The target is a DUF3168 domain-containing protein from Streptosporangiales. Its site is a face of β-strands and their flanking loops, which a 93-residue helical minibinder meets mainly through its fourth helix.

Target sequence: MSISTVPAVIDELVRRTRLVLPEVQVLDGGPHRDTEPDVICIGFQIPPGAPSVEDTRTRQQLATSPDREQYEITSLASSWRGEQHDAKAVRDRVYEMIDALAAELERDQRLGGLVNRARLSTGALAQEQTSKGATATVRFVISVDAFTR

Starting binder sequence: SLEDILKLLKFIKEIVEDSGEDSEATKKFLKFLKKMKKEVEDEDDDSEKTYKKFLKKIKKAMTDFMDDLVENVENTESVEKLLFKLHIVKFAI

Co-folded model of the target and the binder:
């Protein structure tokens, strides 16, 4: 019996993301010093100590007698191209990556029965285009509803 | 907490040093990080307001440094990767 489903859910999300996007660097947490041009961070934490799983589960408790968790895993997807000055290309790539993960979550919303439902929604987009290239980063959230048993 | 600001400063410093970039822009930014570390260590007020104030200062300095890298430093693969990492960190905080 585990006190929380969070560790297993993060592990499973990382595993599935790597399967659907085998050429994307998938990180459990924040970016390492060696980042590849296409990156997804599941549950990122920058700076150390910043929340990577929000917690908004209300606690609680939620409601029911089996312990129920509702939480949001804050994540990001990012892409850069050094020689390409076209912001559209990096923006399109980032959303293509997110779409692939979203499609996997639509295919199996229960993560093989690990959760009641996992669902992806997007948030803020930040872009830069300079003489040294283009980057795009999108924050997204995976909302999870689960029982800890 | 201000301890989290100190951890952030260390994290950013390591990213910059690991890049191998050795321009005047980089030396200036590293001096800023050192100065900011001292200011945080000397700060008595560990409130949420003070935390956010330091975070804003760091974010602005990162933006200025990234602009300096774009405008005044020879483009190399290491500069492009540094800019990418700094972009991600700035976005995250």
């Amino acid at each position: 019996m585990s006190i929380s489903t969070v560790p297993a859910v993060i592990d499973e999300l990382v595993r599935r993301t790597r399967l659907v996007l085998p050429e994307v660097q998938v990180l459990d947490g924040g970016p390492h010093r060696d980042t590849e041009p296409d990156v997804i961070c599941i549950g990122f934490q920058i700076p150390p100590g910043a929340p990577s799983v929000e917690d908004t589960r209300t606690r609680q408790q939620l409601a029911t007698s089996p312990d129920r968790e509702q939480y949001e895993i804050t994540s990001l997807a990012s892409s850069w191209r050094g020689e390409q000055h076209d912001a559209k290309a990096v923006r399109d790539r980032v959303y293509e990556m997110i779409d692939a993960l979203a499609a996997e979550l639509e295919r199996d919303q229960r993560l093989g029965g690990l959760v009641n439902r996992a669902r992806l929604s997007t948030g803020a987009l930040a872009q830069e285009q300079t003489s040294k290239g283009a980057t795009a980063t999108v924050r997204f959230v995976i909302s999870v509803d689960a029982f800890t048993r | 907490s201000l301890e989290d600001i100190l951890k952030l400063l260390k994290f950013i410093k390591e990213i910059v040093e690991d890049s191998g970039e050795d321009s005047e822009a980089t030396k200036k930014f590293l001096k800023f990080l050192k100065k900011m570390k001292k200011e945080v260590e000397d700060e008595d007020d560990d409130s949420e307001k003070t935390y956010k104030k330091f975070l804003k200062k760091i974010k602005k300095a990162m933006t200025d440094f990234m602009d300096d890298l774009v405008e005044n430093v020879e483009n190399t693969e290491s500069v492009e990767k540094l800019l990418f990492k700094l972009h991600i960190v700035k976005f995250a905080i």

All structures and binding effects here are computed, and only experiments could confirm them. Each variant is made from the baseline, the best design so far, and compared with it. Residues belong to the binder unless marked as the target's.

Q: Say whether Lys85Tyr raises predicted binding.

A: It doesn't; predicted binding is flat. Lys85, on helix 4, lies against target Arg33 and hydrogen-bonds to its backbone. Tyrosine keeps both interactions, adds bonds to the backbone of target Pro31 and His32, and touches target Thr35. The extra contacts bring no evident benefit, and lysine stays.

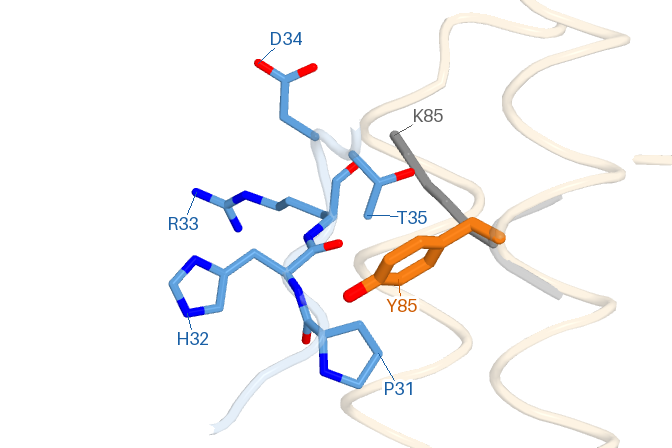
Lys85Tyr beside target Pro31, His32, Arg33 and Thr35, with the old side chain gray, the new one orange and target residues blue. These views use one predicted model apiece and draw its polar contacts as dashes; the discussion ignores those that don't recur across predictions.

Q: Would the Val70Asn/Lys90Arg variant be preferred over the baseline for engaging the target?

A: No; neither is predicted to bind better. On helix 3, Asn70 keeps valine's contact with target Thr130 and its backbone bond to target Lys132, and adds a hydrogen bond to that threonine. On helix 4, arginine preserves lysine's salt bridge to target Glu128. Elsewhere, Asp18 gains a salt bridge while Ile88 and Phe91 lose some packing.

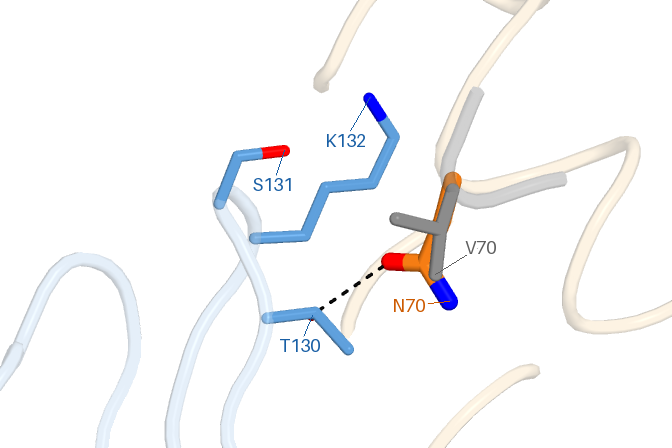
Val70Asn beside target Thr130, Ser131 and Lys132.

Q: Tell me whether Phe84Gln leaves predicted binding better or worse than the baseline's.

A: Neither; modelled binding looks about equal. Phe84, on helix 4, covers target Pro37, Val39, Ser78, Ser79, Trp80 and Thr135. Glutamine packs only against target Trp80 but hydrogen-bonds to target Ser78 and the backbone of target Pro37, so this partly polar patch seems to accept either chemistry.

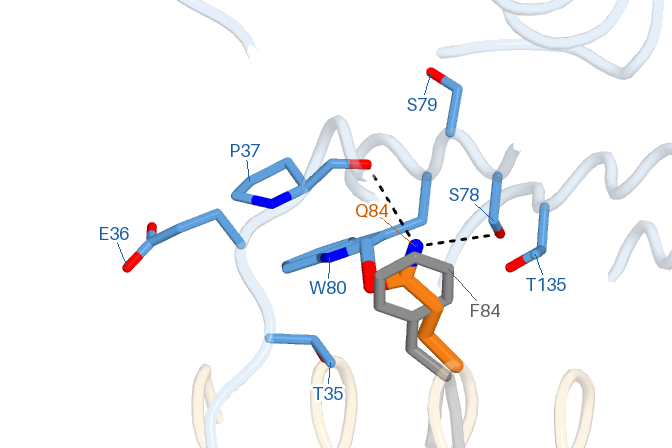
Phe84Gln with target Pro37, Ser78 and Trp80.

Q: Predict the direction in which Leu69Trp/Lys81Asp shifts affinity for the target.

A: Downward; predicted affinity drops sharply. In the baseline, Leu69 on helix 3 grazes target Lys132, and Lys81 on helix 4 rests on target Trp80. The variant cannot be placed reliably on the target, so contacts cannot show whether added bulk, reversed charge or both are responsible.

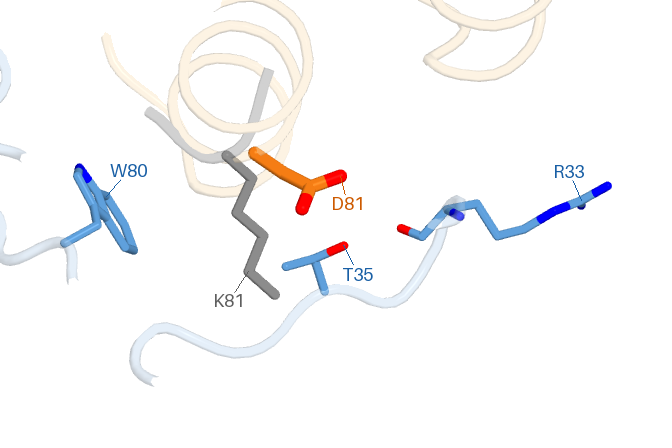
Lys81Asp with target Arg33, Thr35 and Trp80.

Q: Say whether Phe84Ile raises predicted binding.

A: It doesn't; computed binding holds level. Of phenylalanine's partners, the smaller, branched isoleucine retains only target Trp80. Nearby, His87 trades its hydrogen bond to target Thr137 for one to target Glu128. The phenyl ring's broad coverage appears dispensable in this baseline.

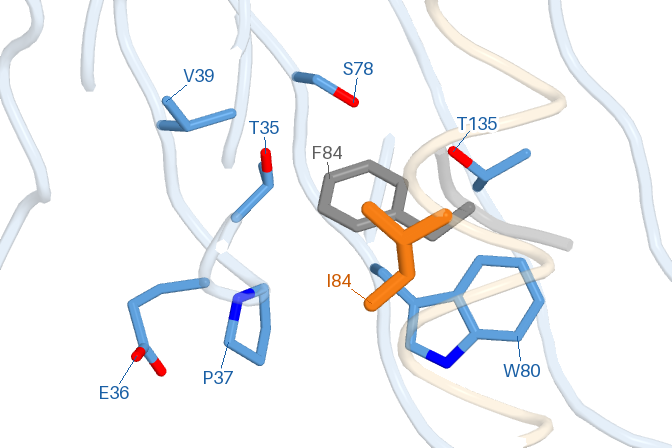
Phe84Ile with target Pro37, Val39 and Trp80.

Q: Would the Asp18Glu variant be preferred over the baseline?

A: No; the two are expected to bind alike. Asp18, on helix 1, touches target Arg33, and the longer glutamate adds a salt bridge to it. Competition from water may leave that charge pair worth little.

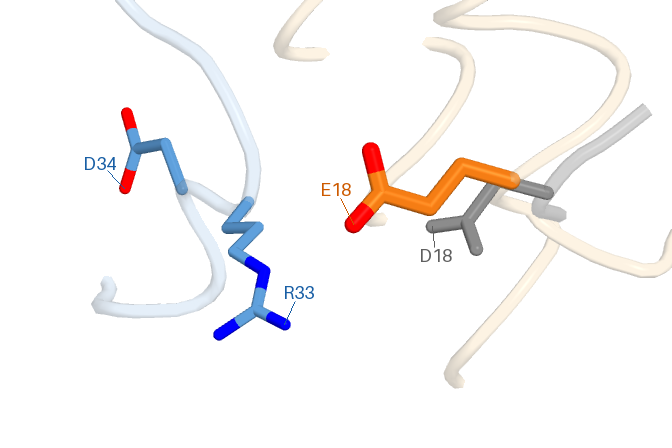
Asp18Glu beside target Arg33 and Asp34.

Q: Tell me whether Phe11Met leaves modelled binding better or worse.

A: Neither; the prediction is about the same. Phe11, on helix 1, sits against target Ile46. Flexible methionine preserves that hydrophobic contact and also reaches target His32, without apparent advantage. The starting design remains the baseline.

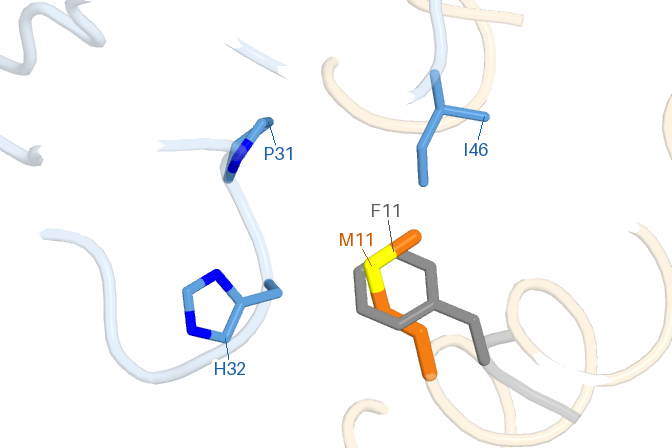
Phe11Met with target Pro31, His32 and Ile46.

Q: Predict the direction in which Leu8Tyr shifts affinity.

A: Neither direction; predicted affinity is essentially unchanged. Leu8, on helix 1, only brushes target Pro47, whereas tyrosine settles against target Ile46 and Pro47. Lys7 loses contact with target Pro48 and Phe91 with target Val138, which may offset the gain.

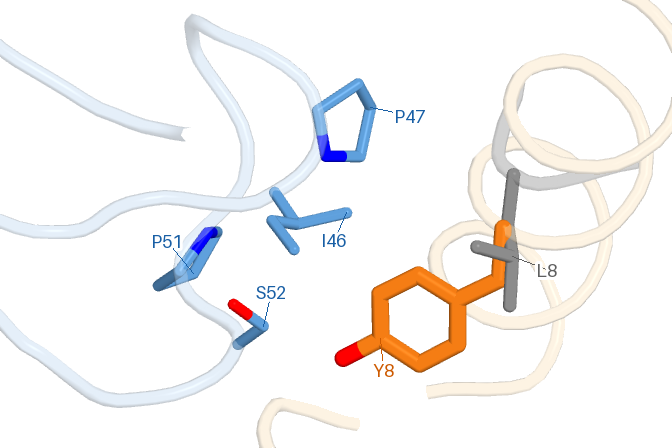
Leu8Tyr beside target Ile46 and Pro47.

Q: Say whether Phe11Tyr raises predicted binding.

A: It does. The ring keeps its contact with target Ile46 and now also meets target Pro31, His32, Phe44 and Pro48. Its hydroxyl hydrogen-bonds to the backbone of target Pro31, plausibly anchoring the side chain as neither phenylalanine nor methionine can. Tyr11 joins the baseline.

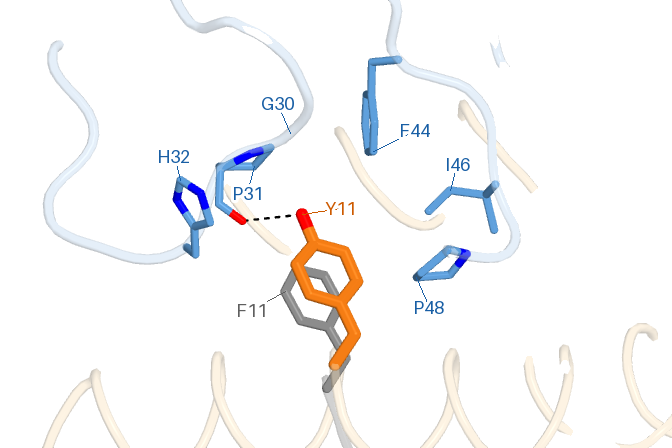
Phe11Tyr with target Pro31, His32, Phe44, Ile46 and Pro48.

Q: Would the Phe84His/Lys90Arg variant be preferred over the baseline for engaging the target?

A: Yes, it is predicted to bind better. Histidine gives up much of phenylalanine's broad packing, but keeps a ring against target Ser78 and Trp80 and hydrogen-bonds to both. Arg90 maintains the salt bridge to target Glu128. A polar ring may suit this mixed surface, although neither substitution is tested alone. Both are carried forward.

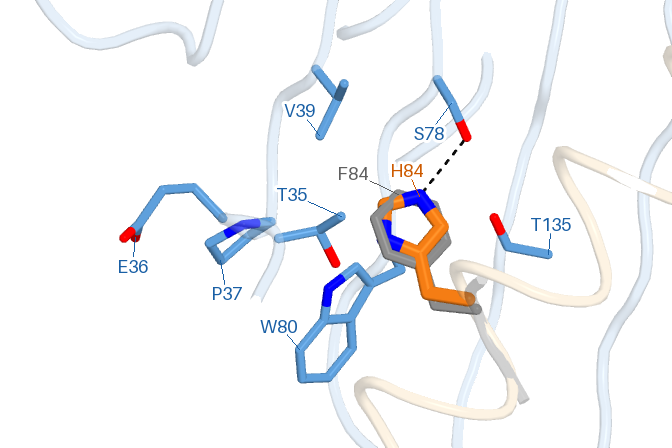
Phe84His with target Pro37, Ser78 and Trp80.

Q: Tell me whether His87Tyr leaves modelled binding better or worse than the baseline's.

A: Better, by prediction. His87, on helix 4, touches target Ala126 and Thr135 and hydrogen-bonds to target Glu128 and Thr137. Tyrosine forfeits those bonds and lies against target Trp80, Glu128 and Thr135. Target Trp80 also gains a hydrogen bond from binder Glu80 and contact with binder Leu83, while binder Asp67 no longer sits close to the like-charged target Glu128. Closer packing around the tryptophan and less repulsion may outweigh the lost bonds. Tyr87 is kept.

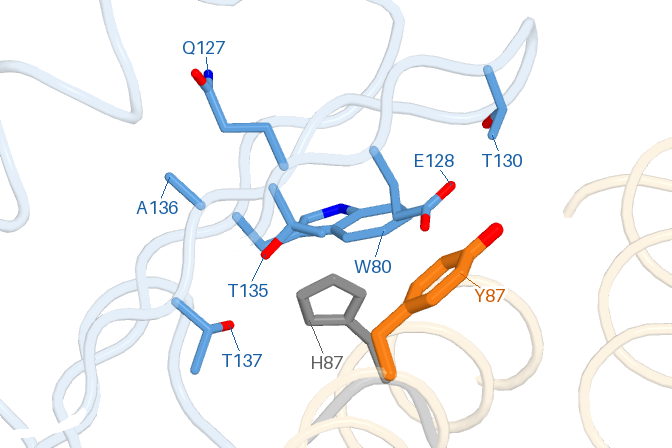
His87Tyr with target Trp80, Glu128, Thr135 and Thr137.

Q: Predict the direction in which Tyr87Trp/Phe91Tyr shifts affinity.

A: Downward; computed affinity falls steeply. Trp87 keeps target Glu128 and Thr135 but loses target Trp80. The Glu80 hydrogen bond disappears, and Asp67 again nears target Glu128. Further along helix 4, Tyr91 exchanges packing against target Ala124 and Val138 for target Leu76 and a bond to that alanine's backbone. Either larger ring could be disturbing the fit.

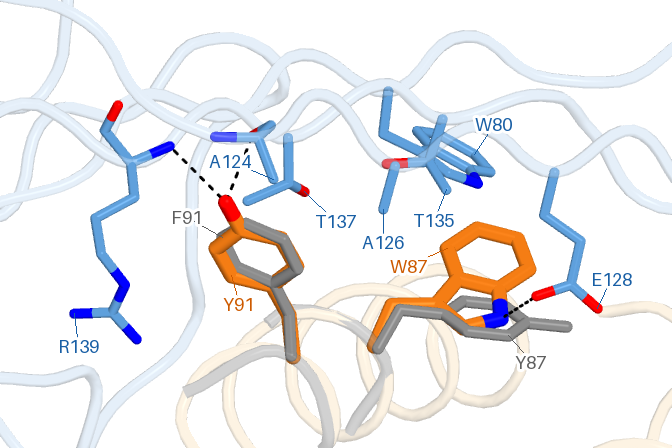
Tyr87Trp/Phe91Tyr with target Trp80, Ala124, Glu128 and Arg139.

Q: Say whether His84Asn/Ala92Glu raises predicted binding.

A: It doesn't; it greatly lowers predicted binding. Asparagine keeps target Trp80 and bonds to target Thr135, but loses target Pro37, Ser78 and Ser79. At the end of helix 4, Glu92 gains a salt bridge to target Arg139, yet puts a charge against alanine's hydrophobic partners, target Phe44 and Ile46. Glu80 and Leu83 also lose interactions with target Trp80. Either substitution could be costly.

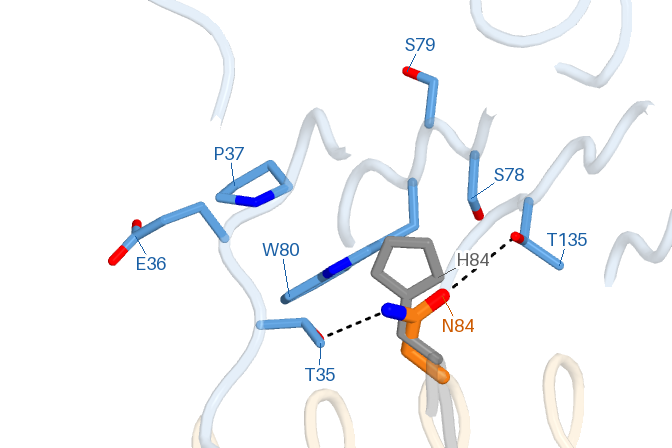
His84Asn with target Ser78, Trp80 and Thr135.

Q: Would the His84Thr variant be preferred over the baseline?

A: No, the baseline is predicted to bind far better. Threonine touches only target Trp80, losing histidine's other packing and its bond to target Ser78. The Glu80 hydrogen bond goes too. This single substitution shows that His84 matters in this baseline. Isoleucine makes equally sparse contact in the starting design without penalty, so the position's demands may depend on its neighbours.

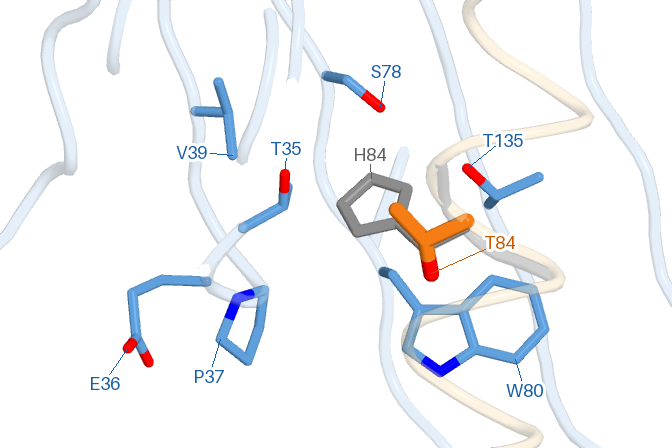
His84Thr with target Pro37, Ser78 and Trp80.

Q: Tell me whether Tyr51Phe/His84Phe leaves modelled binding better or worse.

A: Much worse, by prediction. Position 51, on helix 3, only skims the target with either ring. Phe84 adds contact with target Thr35 and Val39 but cannot make histidine's bond to target Ser78. Glu80 loses its hydrogen bond, and Tyr11 loses target His32 and Phe44. The contacts suggest position 84 as the cause, though an effect of Phe51 cannot be excluded.

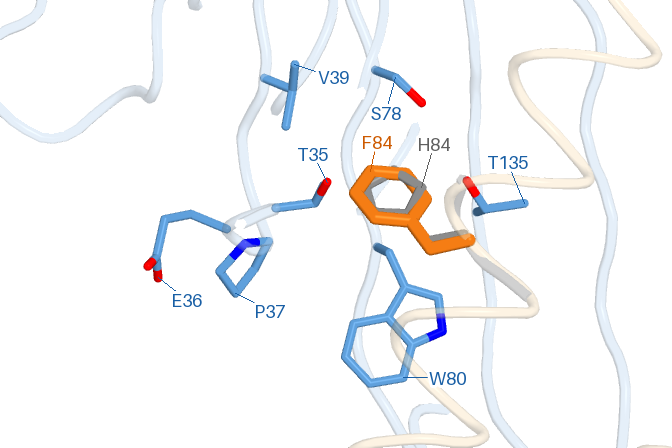
His84Phe with target Thr35, Val39, Ser78 and Trp80.

Q: Predict the direction in which Lys10Glu/Lys59Ala shifts affinity.

A: Neither direction; affinity is expected to hold steady. Position 10 on helix 1 and position 59 on helix 3 make no lasting target contact before or after, which probably explains why their charges matter little.

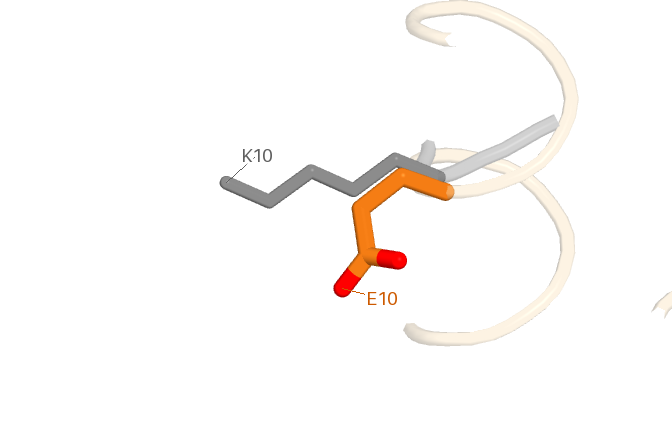
Lys10Glu, with no target residue near enough to draw.

Q: Say whether Glu80Tyr raises predicted binding.

A: It doesn't; predicted binding falls. Binder Glu80, on helix 4, both touches and hydrogen-bonds to target Trp80. Tyrosine lies against target Lys132 instead. Asn75 gains a bond to that lysine, but Lys85 loses its bond to the backbone of target Arg33. Glutamate's ability to accept a hydrogen bond from the tryptophan may be worth more than an added ring.

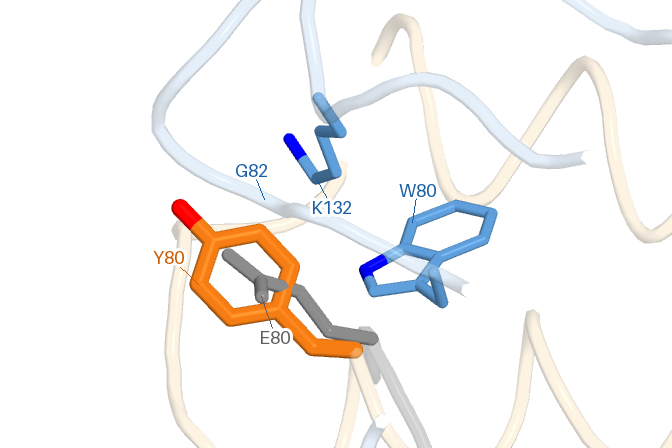
Glu80Tyr with target Trp80, Gly82 and Lys132.

Q: Would the Glu74Lys variant be preferred over the baseline?

A: No; neither is computed to bind better. This loop residue has only glancing contact with target Lys132 whichever charge it carries, so it seems too peripheral to matter.

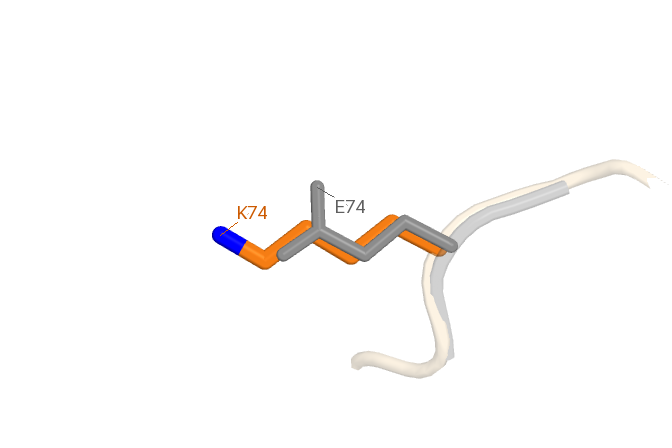
Glu74Lys, with no target residue near enough to draw.

The best design overall carries Phe11Tyr/Phe84His/His87Tyr/Lys90Arg. It is predicted to bind far better than the starting design, and its interface is modelled with confidence.

Final binder sequence: SLEDILKLLKYIKEIVEDSGEDSEATKKFLKFLKKMKKEVEDEDDDSEKTYKKFLKKIKKAMTDFMDDLVENVENTESVEKLLHKLYIVRFAI

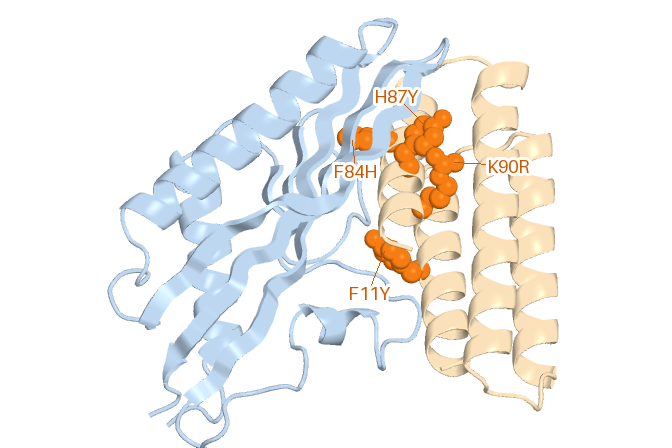
The final complex, with the target pale blue, the binder pale orange and side chains that differ from the start as orange spheres.

For this target, the predictions favor a helix 4 that surrounds target Trp80 with Glu80 as a hydrogen-bond acceptor, Leu83 as a hydrophobic contact, His84 as a polar ring that also bonds to target Ser78, and Tyr87 as an aromatic partner. On helix 1 they favor Tyr11, which combines ring packing with a bond to the backbone of target Pro31. Position 90 pairs a positive charge with target Glu128, though arginine's advantage over lysine is not established.

Other modelled contacts complete the interface without having been tested singly. Phe91 lies across the target's strands, Ile88 meets target Pro31, Leu76 and Ser78, and the nonpolar Ala92 and Ile93 cover target Ile46. The backbone at positions 69, 70 and 73 holds target Lys132.

The predictions disfavor threonine at 84 and tyrosine at 80 in this arrangement, as well as the pairs Leu69Trp/Lys81Asp, Tyr87Trp/Phe91Tyr, His84Asn/Ala92Glu and Tyr51Phe/His84Phe. Peripheral charge changes and extra contacts at 8, 18 or 85 offer no computed gain. Every reliably placed variant with weaker predicted binding loses the bond from binder Glu80 to target Trp80, which suggests preserving the fit around that tryptophan.